User: The target is the SseB protein N-terminal domain-containing protein from Faecalibaculum.

Target sequence: MNQISEMMKDFLKEEELEVFSPLMPAFTSLHQDEEILAVINPVGLENLYLQTCSSGAILSFGNWTQEYGTSQEDLADLKSDVDRILNSEMYVWSVVASNKMMVGLVSHEDIRYLDKTNQMGMDFMSTPQFLESVAKEHGTQDFLFWNPEIARPESRLFLC

Starting minibinder: SYELDIFVNREDVDEVEDIIIERGGLILGSSVSLFVVAFDSKKDYDDFISYVRENFQVEIFEK

Co-folded model of the target and the binder:
């Protein structure tokens, strides 16, 4: 078991969640240190997946993914992102318009900031122009929470 | 719709992707060796699961 997997299993045991690891020995046949952790969602349909190796990890929740390296900062970010997803403090925001899709992990603060400023601190594209095009093209947005009973955030961006 | 997450071996990724598409699956997301997949037909969903379990090493999470 690689060091990232060990760290994350110890972290997830503190959260009292069911974790399957390793899922398949064959996943490591070409990359002997690769592992997959699956955190089973007891309250919703979407699990959280972590693909780890000695050089980093990929976290997946729904259609959102994030890569992490091995630096102290990256590993702290990984733990923070996992913790905040599991507590539904962060969630996946998906926006689809025409031929474009934007996916991001966001908080209520991010959505509130966007509503105030017509800006989103995301790397995908210039937020005001993208969101204006989504509104004009009658695009859709969706929110994926770990706990599906959480009320969706209110956003005025798509009211027109 | 009928949804699942499927993990495959890295060497099988391209082949399983083709099988998903050929069998009418929609790939909602992917990451390295993971596919998030939806089918409109229960029959296509069940047939896909049976086929990949018989022909590949996979881990499947049904939704």
């Amino acid at each position: 078991m690689n060091q990232i997997s060990e760290m994350m299993k110890d972290f997830l045991k503190e959260e009292e969640l069911e974790v399957f690891s390793p899922l398949m020995p064959a996943f490591t046949s070409l990359h002997q240190d690769e592992e997959i952790l699956a955190v089973i969602n007891p309250v919703g349909l979407e699990n959280l997946y972590l693909q780890t190796c000695s050089s980093g990890a990929i976290l997946s929740f729904g259609n959102w993914t994030q890569e992490y390296g091995t630096s102290q900062e990256d590993l702290a970010d990984l733990k923070s992102d996992v913790d905040r997803i599991l507590n539904s403090e962060m969630y996946v925001w998906s926006v689809v318009a025409s031929n474009k899709m934007m996916v991001g992990l966001v908080s209520h603060e991010d959505i509130r900031y966007l509503d105030k400023t017509n800006q989103m601190g995301m790397d995908f594209m210039s937020t005001p122009q993208f969101l204006e095009s989504v509104a004009k093209e009658h695009g859709t947005q969706d929110f994926l929470f770990w706990n599906p009973e959480i009320a969706r955030p209110e956003s005025r961006l798509f009211l027109c | 719709s009928y949804e699942l997450d499927i993990f495959v071996n890295r060497e099988d990724v391209d082949e399983v992707e083709d099988i998903i598409i050929e069998r009418g699956g929609l790939i909602l997301g992917s990451s390295v060796s993971l596919f998030v997949v939806a089918f409109d037909s229960k029959k296509d969903y069940d047939d896909f699961i049976s086929y990949v379990r018989e022909n590949f090493q996979v881990e499947i999470f049904e939704k």

Model: The structures and binding changes that follow are all computed predictions, unconfirmed by measurement.

User: Binder Ser33, in a loop, hydrogen-bonds to target Gln51. Would arginine in its place likely compromise the binder's hold?

Model: Unlikely; the hold is predicted to tighten greatly, making this the best design so far. Arg33 has a backbone hydrogen bond to Gln51 and reaches target Phe27, while binder Ser31 gains a backbone bond to Gln51. The added reach and bonding probably outweigh binder Phe61 losing contact with target Ala38.

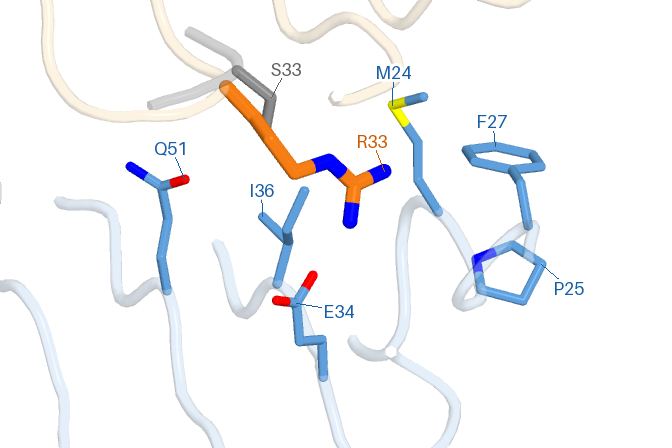
Arginine (orange) in place of Ser33 (gray), with target residues including Phe27 and Gln51 in blue. Only one of the repeated predictions is pictured each time, with dashes for its possible hydrogen bonds; only those that persist from model to model count as bonds in the text.

User: On the binder's strands, Phe7 rests against target Ile36, Tyr49 and Gln51, and Leu28 grazes target Asn63. Is isoleucine in place of Phe7, with histidine in place of Leu28, deleterious to binding?

Model: Yes, it is predicted to be deleterious. Ile7 keeps Ile36 and Tyr49 but trades Gln51 for target Met24, while His28 stays peripheral. Losing the broad aromatic face may be the cost, though neither substitution is isolated.

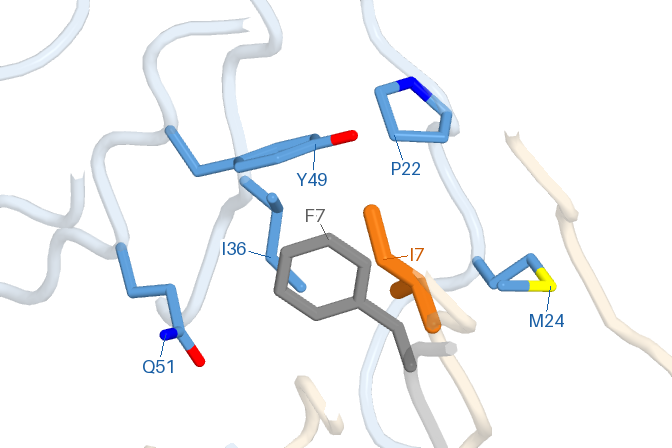
Isoleucine in place of Phe7, near target Ile36, Tyr49 and Gln51.

User: Binder Arg10, on the first helix, lies against target His31 and salt-bridges target Glu34; binder Arg33 meets target Phe27 and Gln51. Is the binder improved by lysine in place of Arg10 and glutamate in place of Arg33?

Model: It appears not; predicted binding worsens sharply. Lys10 makes no lasting contact, and Glu33 puts a negative charge beside target Glu34. Repulsion and the lost salt bridge could both contribute.

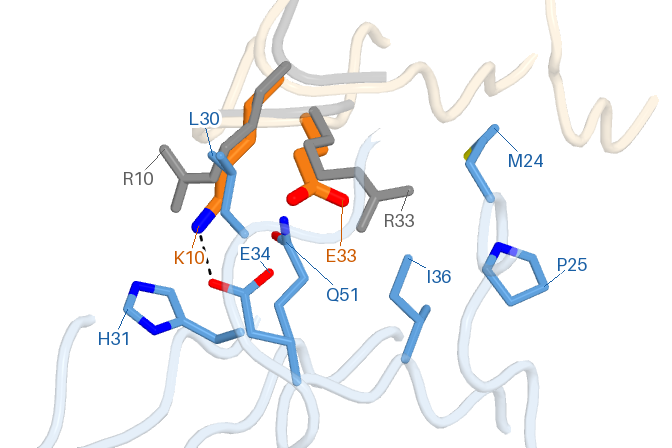
Lysine in place of Arg10 and glutamate in place of Arg33, near target His31 and Glu34.

User: Is serine in place of Asn9, a binder loop residue touching target Phe27, expected to increase affinity?

Model: No; a decrease is expected. Ser9 only brushes target Pro25, and is probably too short to rest against this target loop.

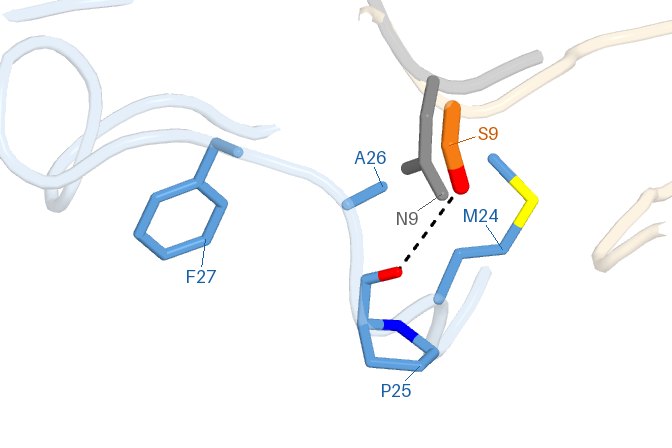
Serine in place of Asn9, near target Pro25 and Phe27.

User: Leu34, on the binder's third strand, lightly touches target Tyr49, Gln51 and Ser60. Would phenylalanine in its place likely compromise the hold?

Model: Yes, the modelled hold is far weaker, although Phe34 presses against Tyr49. The contacts don't explain the loss; the rigid ring may fit the space poorly.

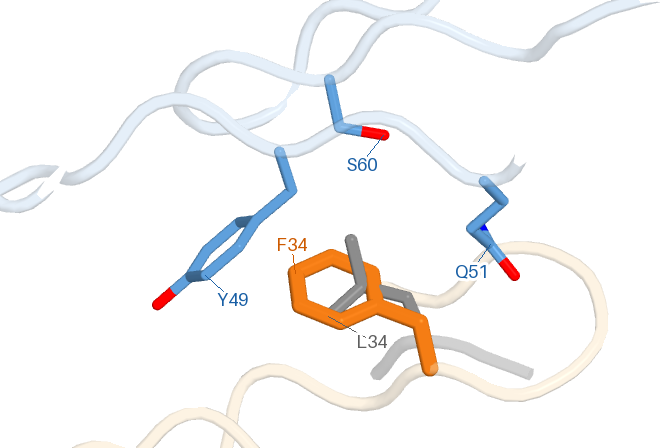
Phenylalanine in place of Leu34, near target Tyr49, Gln51 and Ser60.

User: Binder Arg33 meets target Phe27 and Gln51, while binder Glu62, on the fourth strand, has no stable contact. Is methionine in place of Arg33, with proline in place of Glu62, deleterious?

Model: Yes, predicted binding weakens. Met33 lies against target Phe27 and Leu30 but loses the backbone bond to Gln51, and new hydrogen bonds from binder Asn9 to target Thr28 and Ser29 do not compensate. Proline, lacking a backbone amide hydrogen, may also disturb its strand.

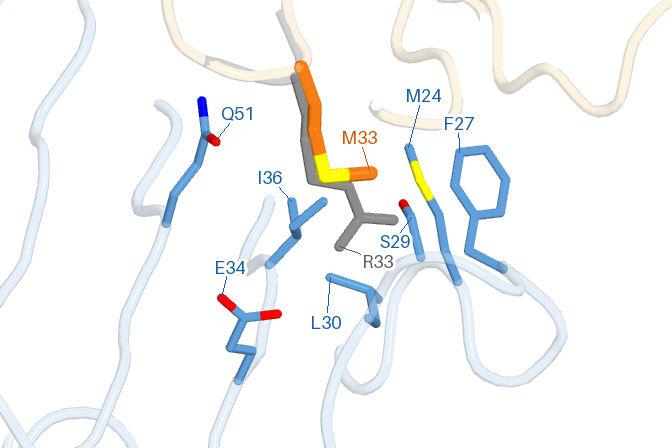
Methionine in place of Arg33, near target Phe27, Leu30 and Gln51.

User: Is the binder improved by asparagine in place of Leu28, which skims target Asn63?

Model: It appears not; the prediction hardly changes. Asn28 skims the same residue, probably too lightly for its polarity to matter.

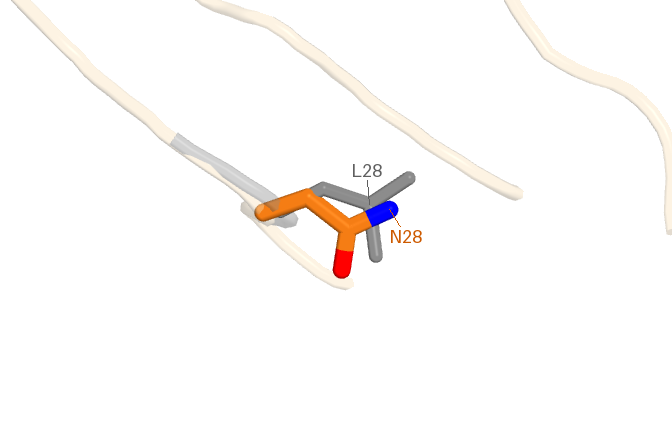
Asparagine in place of Leu28, with no target residue close enough to draw.

User: Glu59, on the binder's fourth strand, rests on target Leu23 and Met24. Is serine in its place expected to increase affinity?

Model: No; a decrease is expected. Ser59 scarcely reaches target Phe20 and Leu23, suggesting that glutamate's longer carbon chain helps cover this hydrophobic patch.

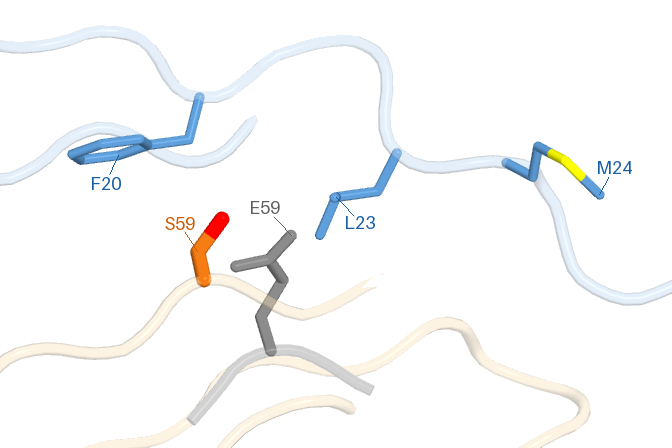
Serine in place of Glu59, near target Phe20, Leu23 and Met24.

User: Binder Val32, in a loop, grazes target Gln51 and Ile58. Would methionine in its place likely compromise the hold?

Model: Unlikely; the predicted hold stays about the same. Met32 sits more fully against both residues without evident benefit, so valine stays.

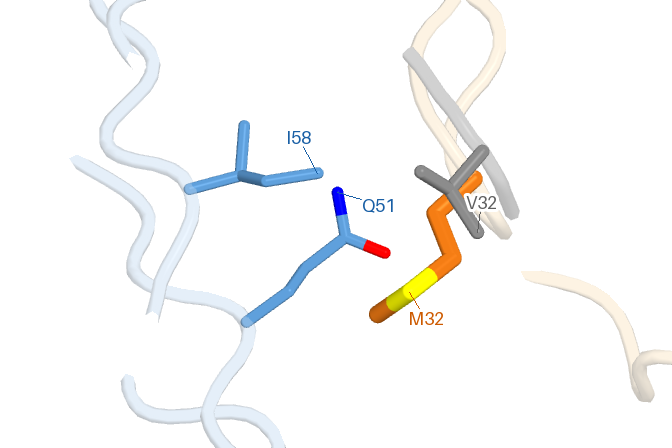
Methionine in place of Val32, near target Gln51 and Ile58.

User: Binder Leu34 brushes target Tyr49, Gln51 and Ser60, and binder loop residue Gln57 touches target Phe27. Is tyrosine in place of Leu34, with phenylalanine in place of Gln57, deleterious?

Model: Yes, severely so in the prediction. This mutant cannot be placed reliably on the target, so its contacts are unknown. A poor fit for rings at position 34 would agree with the phenylalanine result, but Phe57 may contribute.

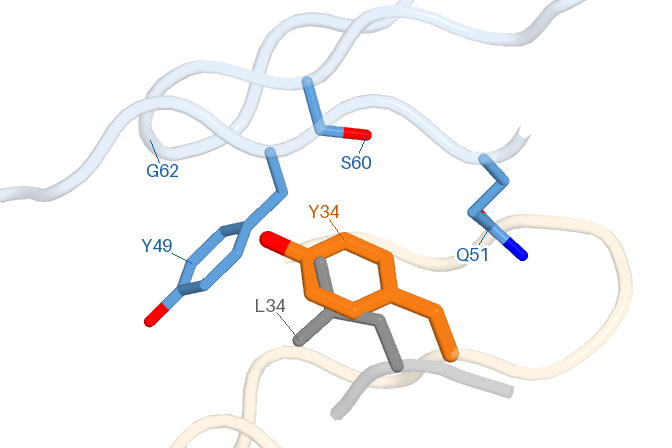
Tyrosine in place of Leu34, near target Tyr49, Gln51 and Ser60.

User: Is the binder improved by methionine in place of Leu28, which grazes target Asn63, together with leucine in place of Glu59, which rests on target Leu23 and Met24?

Model: It appears so; predicted binding improves, and both substitutions join Arg33 in the best design so far. Leu59 settles against target Phe20 and Leu23, while Met28 remains marginal. Replacing a charge with a nonpolar side chain on that hydrophobic patch is a plausible reason, though the pair's effects are not separated.

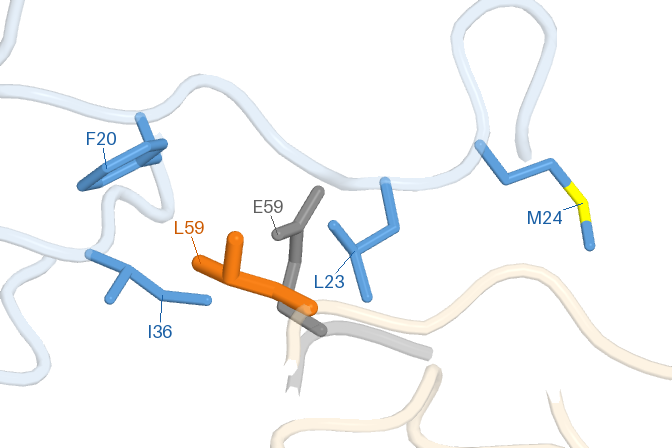
Leucine in place of Glu59, near target Phe20 and Leu23.

User: Is serine in place of binder Leu34, with its light contacts to target Tyr49, Gln51 and Ser60, expected to increase affinity?

Model: No; a large decrease is expected. Ser34 only grazes Gln51, and binder Ser31 and Arg33 both lose their backbone bonds to that residue. Leucine's size and shape may seat this stretch in a way that neither serine nor a ring can.

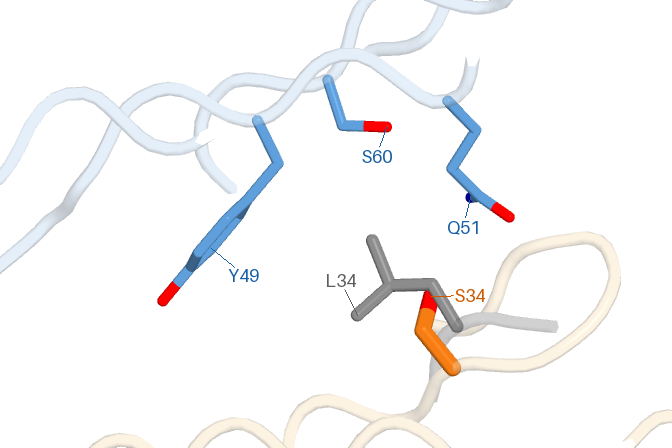
Serine in place of Leu34, near target Tyr49, Gln51 and Ser60.

User: Asp5, on the binder's first strand, lies against target Tyr49 and hydrogen-bonds to it, close to the like charge of target Glu46. Binder Glu11, on the first helix, has no lasting contact. Would glycine in place of Asp5 and aspartate in place of Glu11 likely compromise the hold?

Model: Yes, the predicted hold is far weaker, with no dependable bound arrangement. Glycine removes the side chain that engages Tyr49 and may loosen the strand, though Asp11 could share the blame.

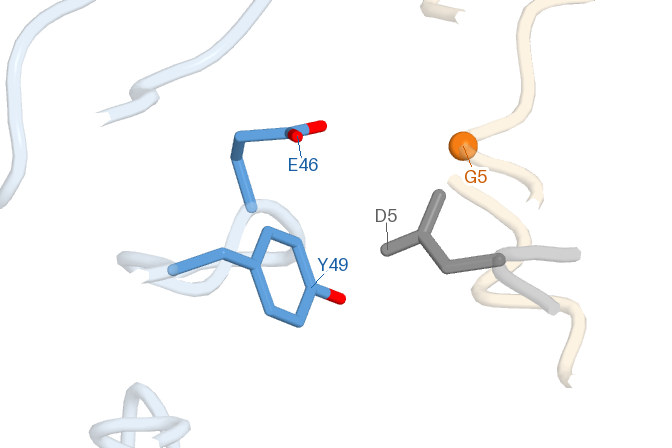
Glycine in place of Asp5, near target Glu46 and Tyr49.

User: Val36, on the binder's third strand, just reaches target Gly62. Is leucine in its place deleterious?

Model: No; it is predicted to be advantageous, and this mutant becomes the best design so far. Leu36 brushes target Gly62 and Asn63, and binder Leu34 now sits against target Tyr49. The benefit may therefore come indirectly, through better seating of the strand.

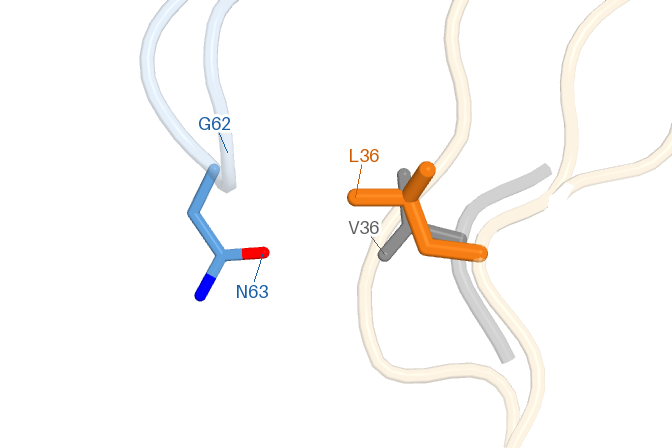
Leucine in place of Val36, near target Gly62 and Asn63.

User: Binder Glu11 now grazes target Met24, and the binder's terminal Lys63 salt-bridges target Glu46. Is the binder improved by glycine in place of Glu11 and isoleucine in place of Lys63?

Model: It appears not; computed binding worsens greatly, and the mutant's placement is uncertain. Isoleucine cannot form the salt bridge and glycine tends to destabilize helices, so either could be responsible.

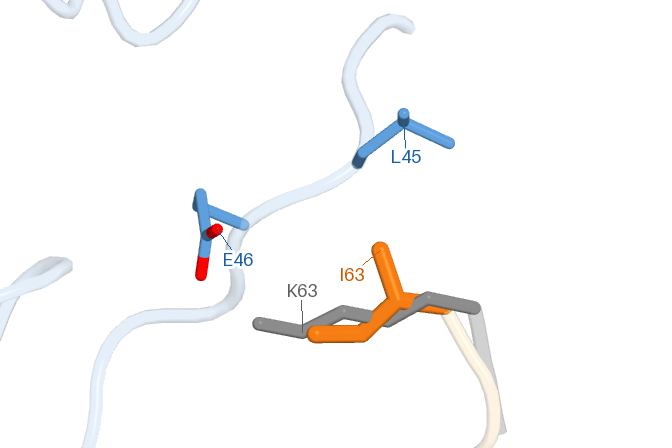
Isoleucine in place of Lys63, laid onto the earlier design's pose, near target Leu45 and Glu46.

User: Binder Ser31, on the second strand, has a backbone bond to target Gln51, and binder Leu59 rests on target Phe20. Is asparagine in place of Ser31, with tyrosine in place of Leu59, expected to increase affinity?

Model: No; a decrease is expected. Asn31 hydrogen-bonds to target Gln51 and Ser60 and touches target Thr65, while Tyr59 meets target Ile36 instead of Phe20. Losing the Phe20 contact or the backbone bond may outweigh these additions.

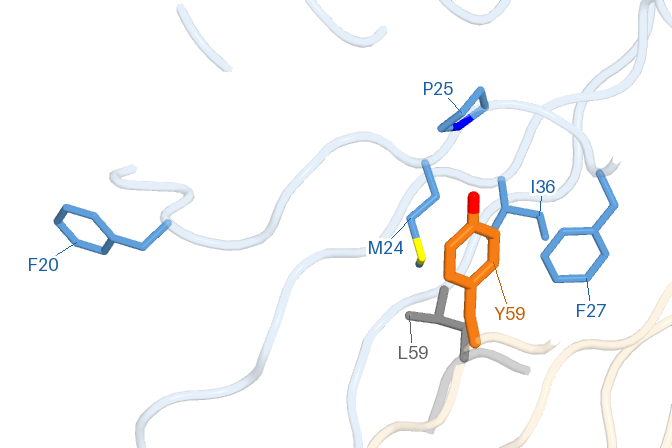
Tyrosine in place of Leu59, near target Phe20 and Ile36.

User: Binder Asn9 now lies against target Met24. Would glutamine in its place likely compromise the hold?

Model: Unlikely; the modelled hold stays about the same. Gln9 touches target Leu23 and hydrogen-bonds to its backbone, apparently an even trade, so asparagine stays.

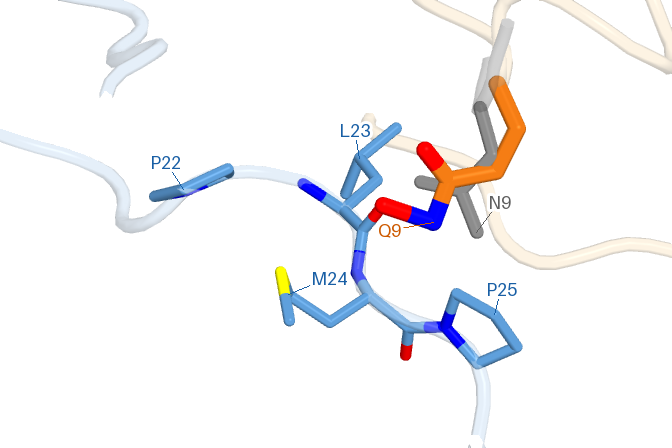
Glutamine in place of Asn9, near target Leu23 and Met24.

User: Is glutamate in place of that same Asn9, beside target Met24, deleterious?

Model: No, it is predicted to be neutral and is not carried forward. Glu9 touches target Leu23 and Met24 and hydrogen-bonds to both backbones. Given the serine result, reaching this loop seems to matter more than adding bonds.

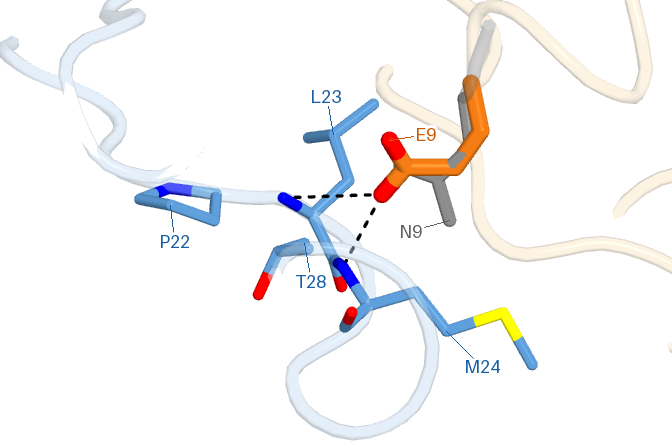
Glutamate in place of Asn9, near target Leu23 and Met24.

User: Binder Arg10 lies against target His31 and Glu34, salt-bridging the latter. Is the binder improved by lysine in its place?

Model: It appears not; predicted binding is essentially unchanged, and arginine stays. Lys10 keeps only the salt bridge, so positive charge may suffice. That points toward Glu33 as the trouble in the earlier mutant containing Lys10, although the surrounding design differs.

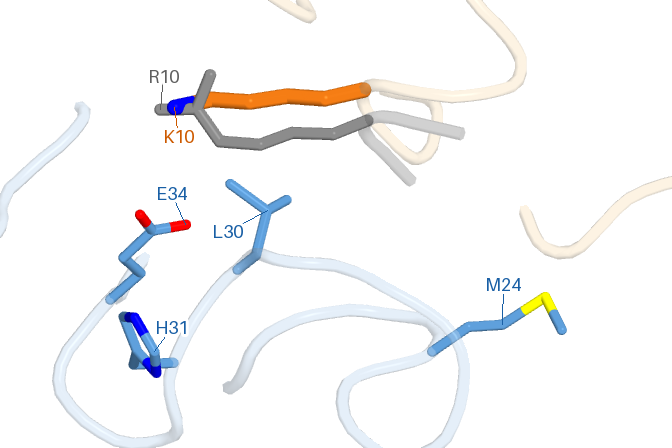
Lysine in place of Arg10, near target His31 and Glu34.

User: Which design ranks best overall, and what does this target want from a binder?

Model: The best carries Met28, Arg33, Leu36 and Leu59, and is predicted to bind far better than the start: SYELDIFVNREDVDEVEDIIIERGGLIMGSSVRLFLVAFDSKKDYDDFISYVRENFQVLIFEK

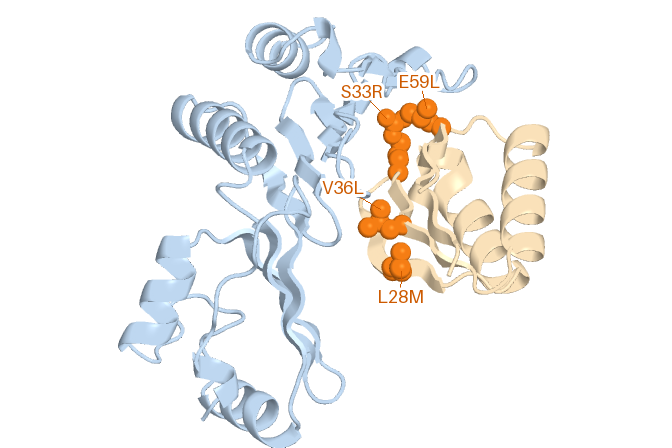
The final complex, with the target pale blue, the binder pale orange and side chains that differ from the start as orange spheres.

The predictions favor a binder whose strands cover target Tyr49 with Asp5, Leu34 and the aromatic rings of Phe7 and Phe61, while binder Ser31 and Arg33 make backbone bonds to target Gln51. They favor leucine at binder position 36 and, apparently, at 59, facing target Phe20. Positive charges at binder positions 10 and 63 complement target Glu34 and Glu46, and position 9 suits a polar side chain at least as long as asparagine. Positions 28 and 32 tolerate some variation.

They disfavor serine at binder positions 9, 34 and 59, and an aromatic ring at 34. Less certainly, because the evidence comes from paired substitutions, they also disfavor a negative charge at 33, glycine or proline within strands and helices, and giving up Phe7 or Lys63.